# Side-chain swaps in a minibinder for an HTH GntR-type domain-containing protein

Target sequence: MSFTAKLPSRTNYVDEVYKVLLDAISDGSLAPGTRITQEEVAEQLDVSRSPVIQALRQLKTDGLVQDAPGRGVLIAPLDPQTIGHVYKIRGVLDELAAGLAAERWARIDPELIRKGREISLGDDVRAMIDADMAFHRAVYQASGNPLIEDSSRMHWVHLRRVMGGVIQLHGMRRPIWDEHQAIADAIEAGDVAQARQLALQHTLNASENLLARLGLETAAP

Starting binder, 67 residues: MTLEEKLIEAAENGADDFMEILKAYIKEVSEEAKGMSEEERELYLDEKDYIALEAYFEHQKVKAEQQ

Modelled complex:
Amino acid sequence: MSFTAKLPSRTNYVDEVYKVLLDAISDGSLAPGTRITQEEVAEQLDVSRSPVIQALRQLKTDGLVQDAPGRGVLIAPLDPQTIGHVYKIRGVLDELAAGLAAERWARIDPELIRKGREISLGDDVRAMIDADMAFHRAVYQASGNPLIEDSSRMHWVHLRRVMGGVIQLHGMRRPIWDEHQAIADAIEAGDVAQARQLALQHTLNASENLLARLGLETAAP
Amino acid sequence: MTLEEKLIEAAENGADDFMEILKAYIKEVSEEAKGMSEEERELYLDEKDYIALEAYFEHQKVKAEQQ
Repeated sequence: MSFTAKLPSRTNYVDEVYKVLLDAISDGSLAPGTRITQEEVAEQLDVSRSPVIQALRQLKTDGLVQDAPGRGVLIAPLDPQTIGHVYKIRGVLDELAAGLAAERWARIDPELIRKGREISLGDDVRAMIDADMAFHRAVYQASGNPLIEDSSRMHWVHLRRVMGGVIQLHGMRRPIWDEHQAIADAIEAGDVAQARQLALQHTLNASENLLARLGLETAAP
Repeated sequence: MTLEEKLIEAAENGADDFMEILKAYIKEVSEEAKGMSEEERELYLDEKDYIALEAYFEHQKVKAEQQ
């Protein structure tokens, strides 16, 4: 059997439908427990049902929607326990990525940090989230291990939802872009131990209040 | 009723406008923090971060239960 036949371009609509739905889930336009159907999404976006079916399957795999009785799916609520697990995994992946990037004396694009600082001075929460994700993606790519970025993708879809609520407040408590700059500097200097430590500490800083709240809830008898 | 009280109530009720209230709350916290010493600001922001996170997750839970 040969796989020389080309696939149709239908997959471009799948990614666009996924992104539109993810954006709406993340900004709260599609609230937890909301029912959505293939038919409604296809009509709203003026696309056929096939890419919508596929996008909804991917959203379900990623834990963003769940099965419902009857037609359609329900928007899944974001559970604090899940976010706690995600941050613990992110800490290990970010630490590993920064260390590997430092071993390679990689350079993180300074434009990412300059733009991120500029965005942080404004009030565009979505741009703030996108800038943060772009920095971490650059570190994952700089690691030379493409499985790190691949492994982190589903975790970031969940983090995006909670970041929409609190990224500005966290930024007031922590100098996020100074922390990013320090990680980039350690990577460019080839300082593996410092790059690892700074990346892990950055993740801990981002999650400290959540993990404390989670510990109080999980400590119940 | 304070904006913090409105935020907590909105979370407990699964309000449709919770995210708008949260944004306004963060803005109020930001403005209040400007007038504080560094030590006061750290403690104040730590407390408000806890409140915002708890309200966010309460809203997620309650809103899902209403649907």

The site runs from the target's loops around Pro32 and Leu78, across a largely nonpolar helical surface near Val162, to its positively charged Arg173 and Arg213. The binder meets it with helices 2 and 3 and a short tail.

Every structure and effect described here is computed by structure prediction, with no binding measured. Each trial makes swaps in the baseline, the best binder so far, which is initially the starting design.

## Tyr50Asp, Glu54Tyr, Gln67Tyr

What do Tyr50Asp and Glu54Tyr in helix 3 do alongside Gln67Tyr in the tail?

The predicted effect is negative. Asp50 forms a salt bridge with target Arg213, but position 54 loses its own. Position 50 also gives up packing against target Asn209, and position 67 against target Thr34, so the relocated charge may not repay the lost contact.

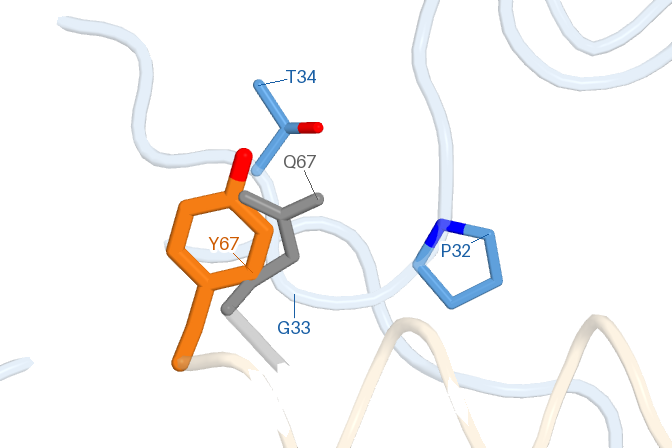
Gln67Tyr, with the old side chain gray, the new one orange, and target Pro32, Gly33 and Thr34 blue. Each close-up shows one of several predicted models, with close polar atoms joined by dashes; a bond that most other predictions lack is treated as absent in the text.

## Asp49Trp, Lys63Met, Gln67Ser

How does the binder fare with Asp49Trp, Lys63Met and Gln67Ser?

They bring a predicted loss, and the binder cannot be placed reliably. In helix 3, Asp49 had paired with target Arg173 and hydrogen-bonded to target Asn209. Bulky, uncharged tryptophan cannot keep that salt bridge, which is one possible cause.

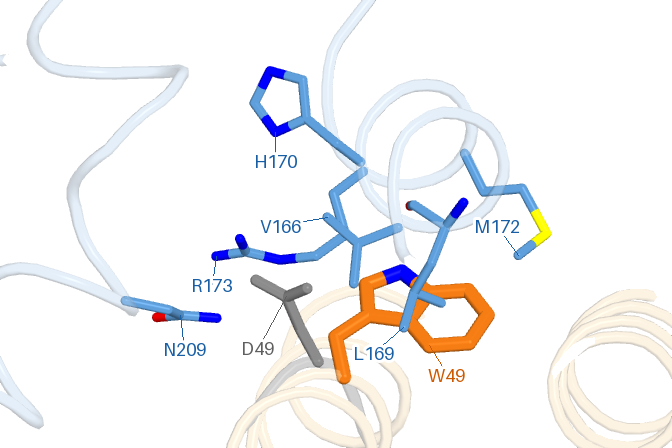
Asp49Trp overlaid on the baseline pose, near target Arg173 and Asn209.

## Met19Ser, Leu45Ile, Lys63Val

What follows from Met19Ser in helix 2, with Leu45Ile and Lys63Val in helix 3?

The set is predicted to diminish binding and leaves the pose uncertain. Leu45 had rested against target Met172 and Arg173, and Lys63 against target Ala31 and Pro32. Isoleucine and valine branch close to the backbone, which can strain a helix, but no contacts confirm a cause.

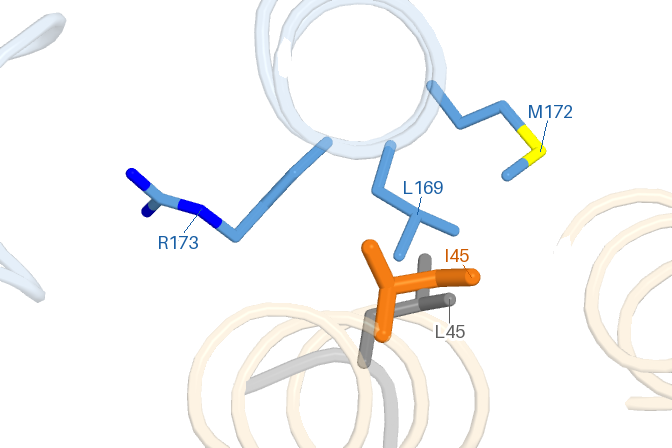
Leu45Ile beside target Leu169, Met172 and Arg173.

## Met19Phe, Lys63Ile

Do the hydrophobic swaps Met19Phe and Lys63Ile help or hurt?

The predicted loss is large, with no dependable arrangement of the complex. Met19 had only grazed target Asp27, while Lys63 lay on the target's Pro32 loop. These modest contacts do not explain the drop.

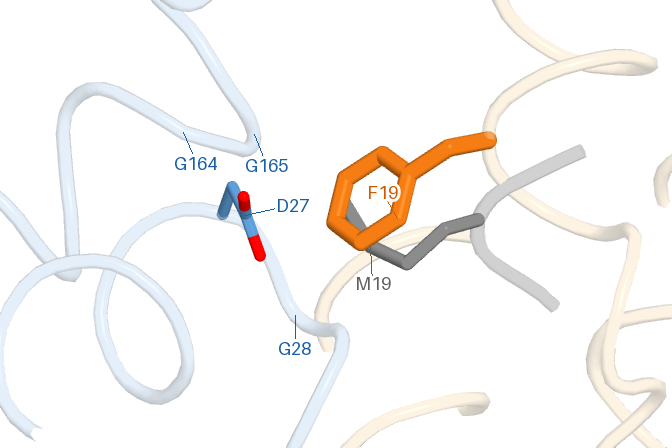
Met19Phe near target Asp27, Gly28 and Gly165.

## Phe57Tyr, Ala64Ser

What happens when Phe57Tyr and Ala64Ser add hydroxyl groups to helix 3?

The predicted effect is strongly negative, and the binder's position becomes unclear. Phe57 had nestled among target Leu78, Pro80, Ile83 and Val162, with Ala64 against target Pro32 and Pro77. Burying hydroxyls in such nonpolar surroundings may be costly at either position.

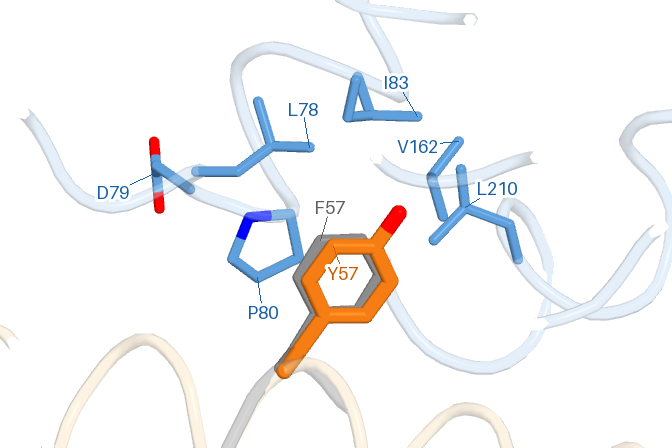
Phe57Tyr superimposed on the baseline pose, among target Leu78, Pro80, Ile83 and Val162.

## Ile26Thr, Asp49Ile

Where do Ile26Thr in helix 2 and Asp49Ile in helix 3 leave the design?

They are predicted to diminish binding sharply, and no trustworthy pose emerges. Threonine offers less nonpolar surface where Ile26 met target Gln168, and Ile49 has no charge for target Arg173. Either could be responsible.

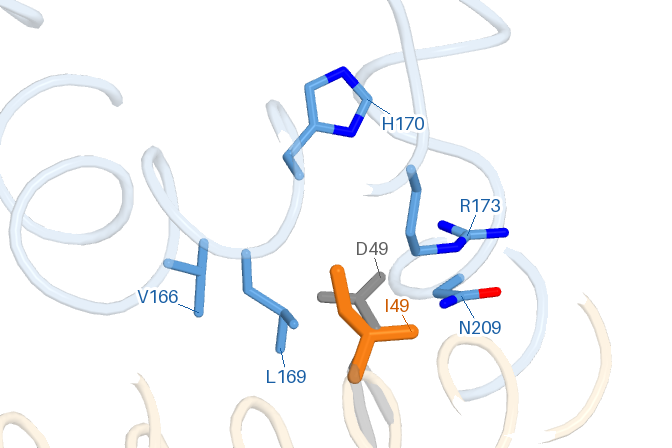
Asp49Ile laid onto the baseline pose, near target Val166, Arg173 and Asn209.

## Glu54Ile, Phe57Leu, Lys63Gln

How does helix 3 respond to Glu54Ile, Phe57Leu and Lys63Gln?

A large predicted loss results, without a reliable placement. Ile54 cannot retain the salt bridge to target Arg213, and leucine may underfill the space Phe57 occupied. Their effects cannot be separated from that of Gln63.

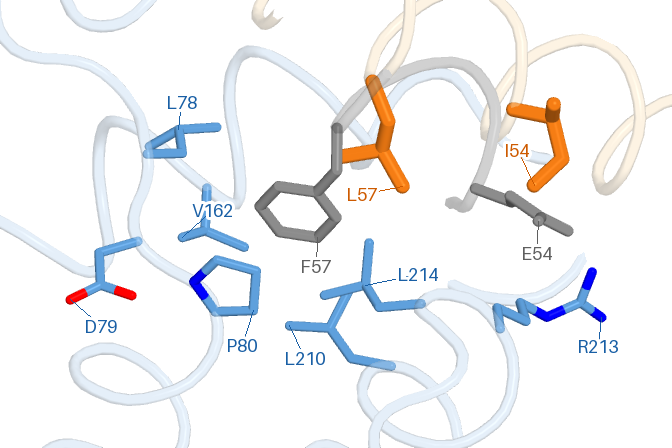
Phe57Leu and Glu54Ile with target Leu78, Pro80, Val162 and Arg213.

## Asp46Ser, Asp49Phe

What comes of Asp46Ser and Asp49Phe, a turn apart in helix 3?

The predicted effect is very negative, and the docking is unresolved. Both aspartates had formed salt bridges with target Arg173, so removing them plausibly leaves its charge uncompensated.

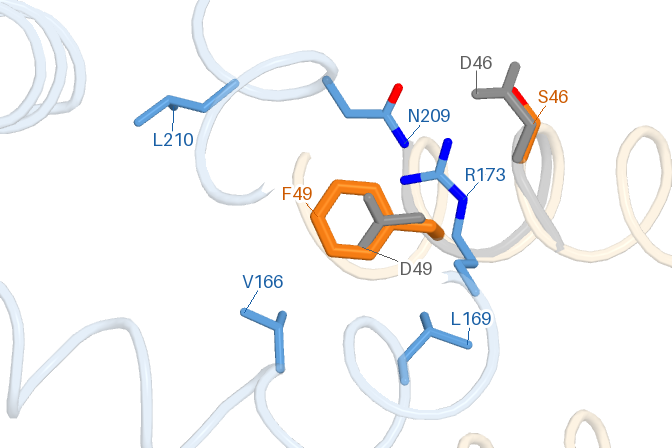
Asp49Phe and Asp46Ser overlaid on the baseline pose, by target Arg173 and Asn209.

## Asp49Glu, Glu54Arg

What if Asp49Glu lengthens one acid while Glu54Arg reverses another's charge?

The pair gives a predicted gain and becomes the baseline. Glu49 keeps the bridge to target Arg173, trades a hydrogen bond with target Asn209 for one with target His170, and lies against target Val166. Arg54 loses the bridge to target Arg213 and only brushes target Leu214, while Asp46 gains a backbone hydrogen bond with that arginine. Glutamate's extra reach is a likely contributor, though it is not tested alone.

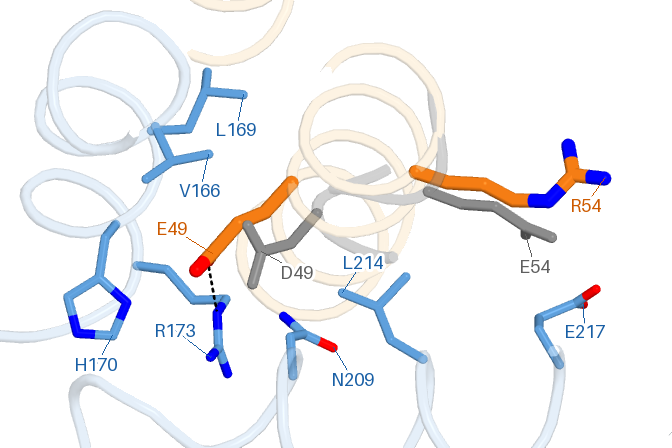
Asp49Glu and Glu54Arg with target Val166, His170, Arg173 and Leu214.

## Met19Phe, Gln60Asn

How does Met19Phe combine with Gln60Asn, a shorter amide in helix 3?

Together they are predicted to diminish binding. Phe19, like methionine, only skims target Asp27 and Gly28. Asn60 retains the hydrogen bond to the backbone of target Leu78 but loses the one to target Arg161, perhaps for lack of reach.

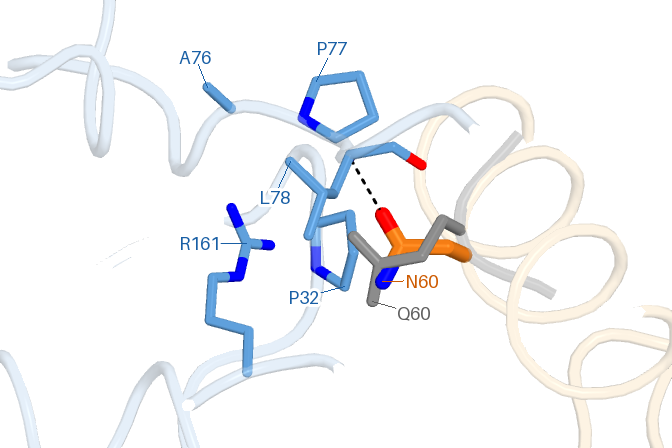
Gln60Asn beside target Pro32, Leu78 and Arg161.

## Ser30Gln, Gln60Asn

What does Gln60Asn do when its partner is Ser30Gln in helix 2?

The outcome is a predicted loss. Gln30 settles against target Met172, which serine hardly reached, but Asn60 again lacks the bond to target Arg161. That shared feature suggests the shorter amide is a liability in this baseline.

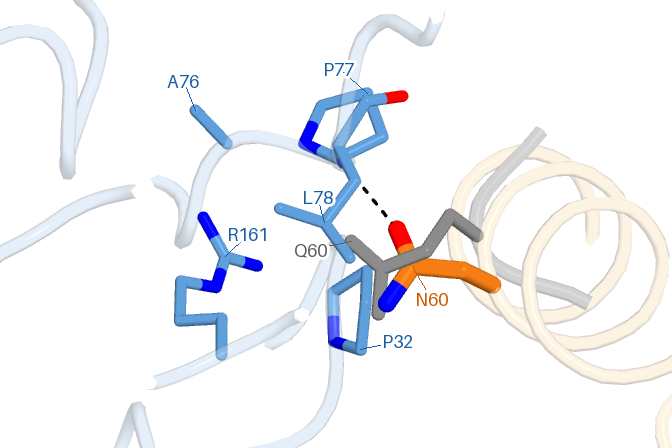
Gln60Asn near target Pro77, Leu78 and Arg161.

## Arg41Trp, Leu45Phe, Leu53Ile

Which way do Arg41Trp, Leu45Phe and Leu53Ile in helix 3 move the prediction?

They produce a large predicted loss, with no credible pose. Arg41 had scarcely met the target, whereas Leu45 lay against target Met172 and Arg173, and Leu53 against target Val166 and Leu214. Both leucine replacements remain hydrophobic, so shape may be the problem.

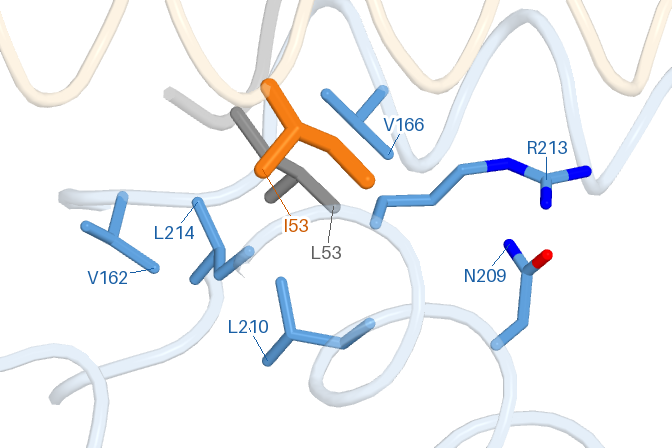
Leu53Ile among target Val166, Leu210 and Leu214.

## Tyr56Phe, His59Tyr, Gln67Leu

What is the effect of Tyr56Phe and His59Tyr in helix 3, plus Gln67Leu in the tail?

This trio is predicted to boost binding and is carried forward. Phe56 gives up tyrosine's hydrogen bond to the backbone of target Arg161 and rests on target Leu78, Arg161 and Val162. Tyr59 reaches target Pro32, where histidine had no lasting contact, and Leu67 adds target Pro77. The extra nonpolar packing appears to outweigh the lost hydrogen bonds, which include the one from Gln60 to target Arg161.

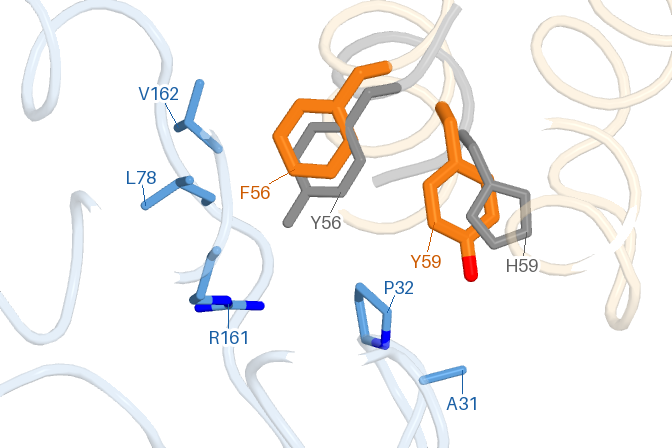
Tyr56Phe and His59Tyr with target Pro32, Leu78, Arg161 and Val162.

## Tyr50Thr, Gln60Asn, Lys63Ile

How do Tyr50Thr, Gln60Asn and Lys63Ile compare with this baseline?

The predicted effect is about neutral, so the baseline stands. Thr50 hydrogen-bonds to target Arg213 but loses tyrosine's contact with target Leu214. Asn60 adds packing against target Pro32 and Pro77, and position 63 shifts from the first proline to the second. Gains and losses may cancel.

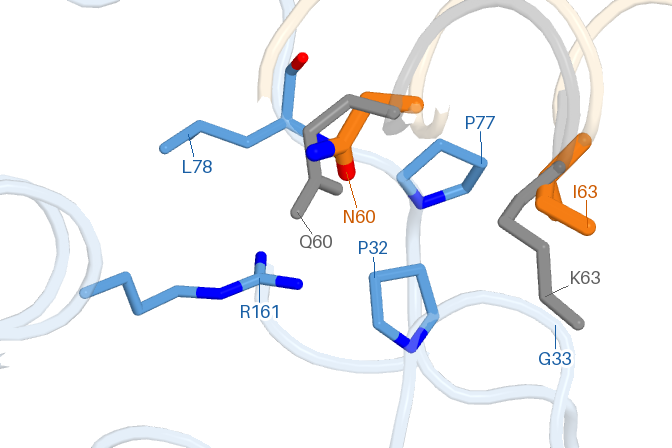
Gln60Asn and Lys63Ile beside target Pro32, Pro77 and Leu78.

## Met19Phe, Gln60Asn, Lys63Ile

What happens when Met19Phe accompanies Gln60Asn and Lys63Ile instead?

The predicted effect is positive, and all three enter the baseline. Phe19 lies against target Gly28, Ala31 and Pro32, where methionine made only glancing contact nearby. Ile63 keeps target Pro32 and adds target Pro77, which Asn60 also meets while still bonding to the backbone of target Leu78.

Each swap appeared earlier in a losing combination, so context seems to matter. Gln60 had already lost its bond to target Arg161, which may make shortening it cheaper, and Tyr59 and Leu67 may provide a more welcoming nonpolar neighborhood.

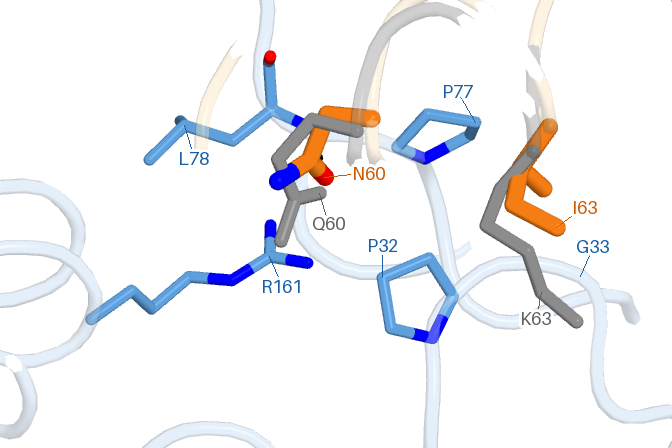
Gln60Asn and Lys63Ile with target Pro32, Gly33, Pro77 and Leu78.

## Leu45Phe, Phe57Met, Leu67Ala

How does the design take to Leu45Phe, Phe57Met and Leu67Ala?

It suffers a large predicted loss and has no well-defined pose. Flexible methionine replaces the ring that sat among target Leu78, Pro80, Ile83, Val162 and Leu210. Alanine probably cannot cover target Leu74 and Pro77 as Leu67 did, and Phe45 may crowd target Met172. The blame cannot be apportioned.

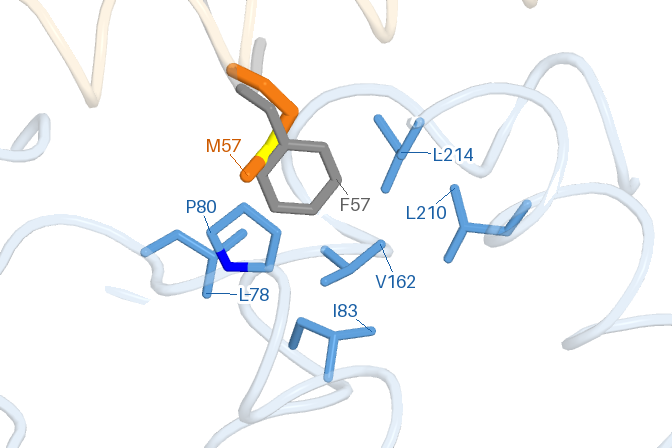
Phe57Met among target Leu78, Pro80, Ile83, Val162 and Leu210.

## What this target wants from a binder

The best design carries Met19Phe, Asp49Glu, Glu54Arg, Tyr56Phe, His59Tyr, Gln60Asn, Lys63Ile and Gln67Leu. It shows a large predicted gain over the start, with a confidently modelled interface.

Final sequence: MTLEEKLIEAAENGADDFFEILKAYIKEVSEEAKGMSEEERELYLDEKEYIALRAFFEYNKVIAEQL

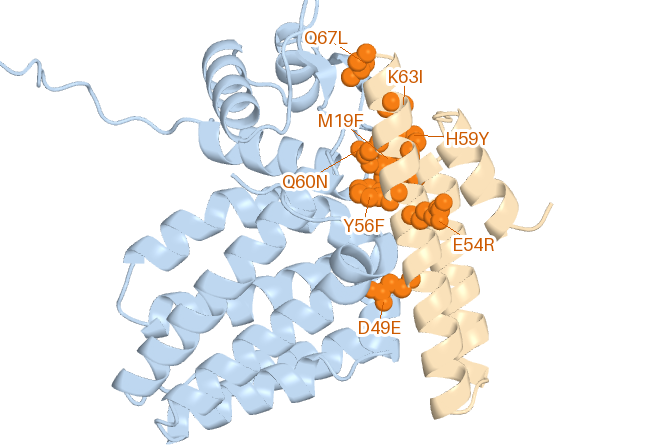
The final complex, with the target pale blue, the binder pale orange, and side chains changed from the start as orange spheres.

At the charged end of the site, the predictions favor acids: binder Asp46 and Glu49 facing target Arg173, with Glu49 also reaching target His170, and Asp46 and Glu47 pairing with target Arg213. On the nonpolar surface, they favor binder Ile26, Leu45, Leu53, Phe56 and Phe57. Around target Pro32 and Pro77, they favor binder Phe19, Tyr59, Ile63 and Leu67 as a hydrophobic group, with an amide at position 60 bonding to the backbone of target Leu78.

The predictions argue against hydrophobic residues at binder position 49 and against replacing Leu45 or Phe57, although every such swap came with others. They also suggest judging swaps near the target's prolines together, since the same side chain can accompany a loss in one setting and a gain in another.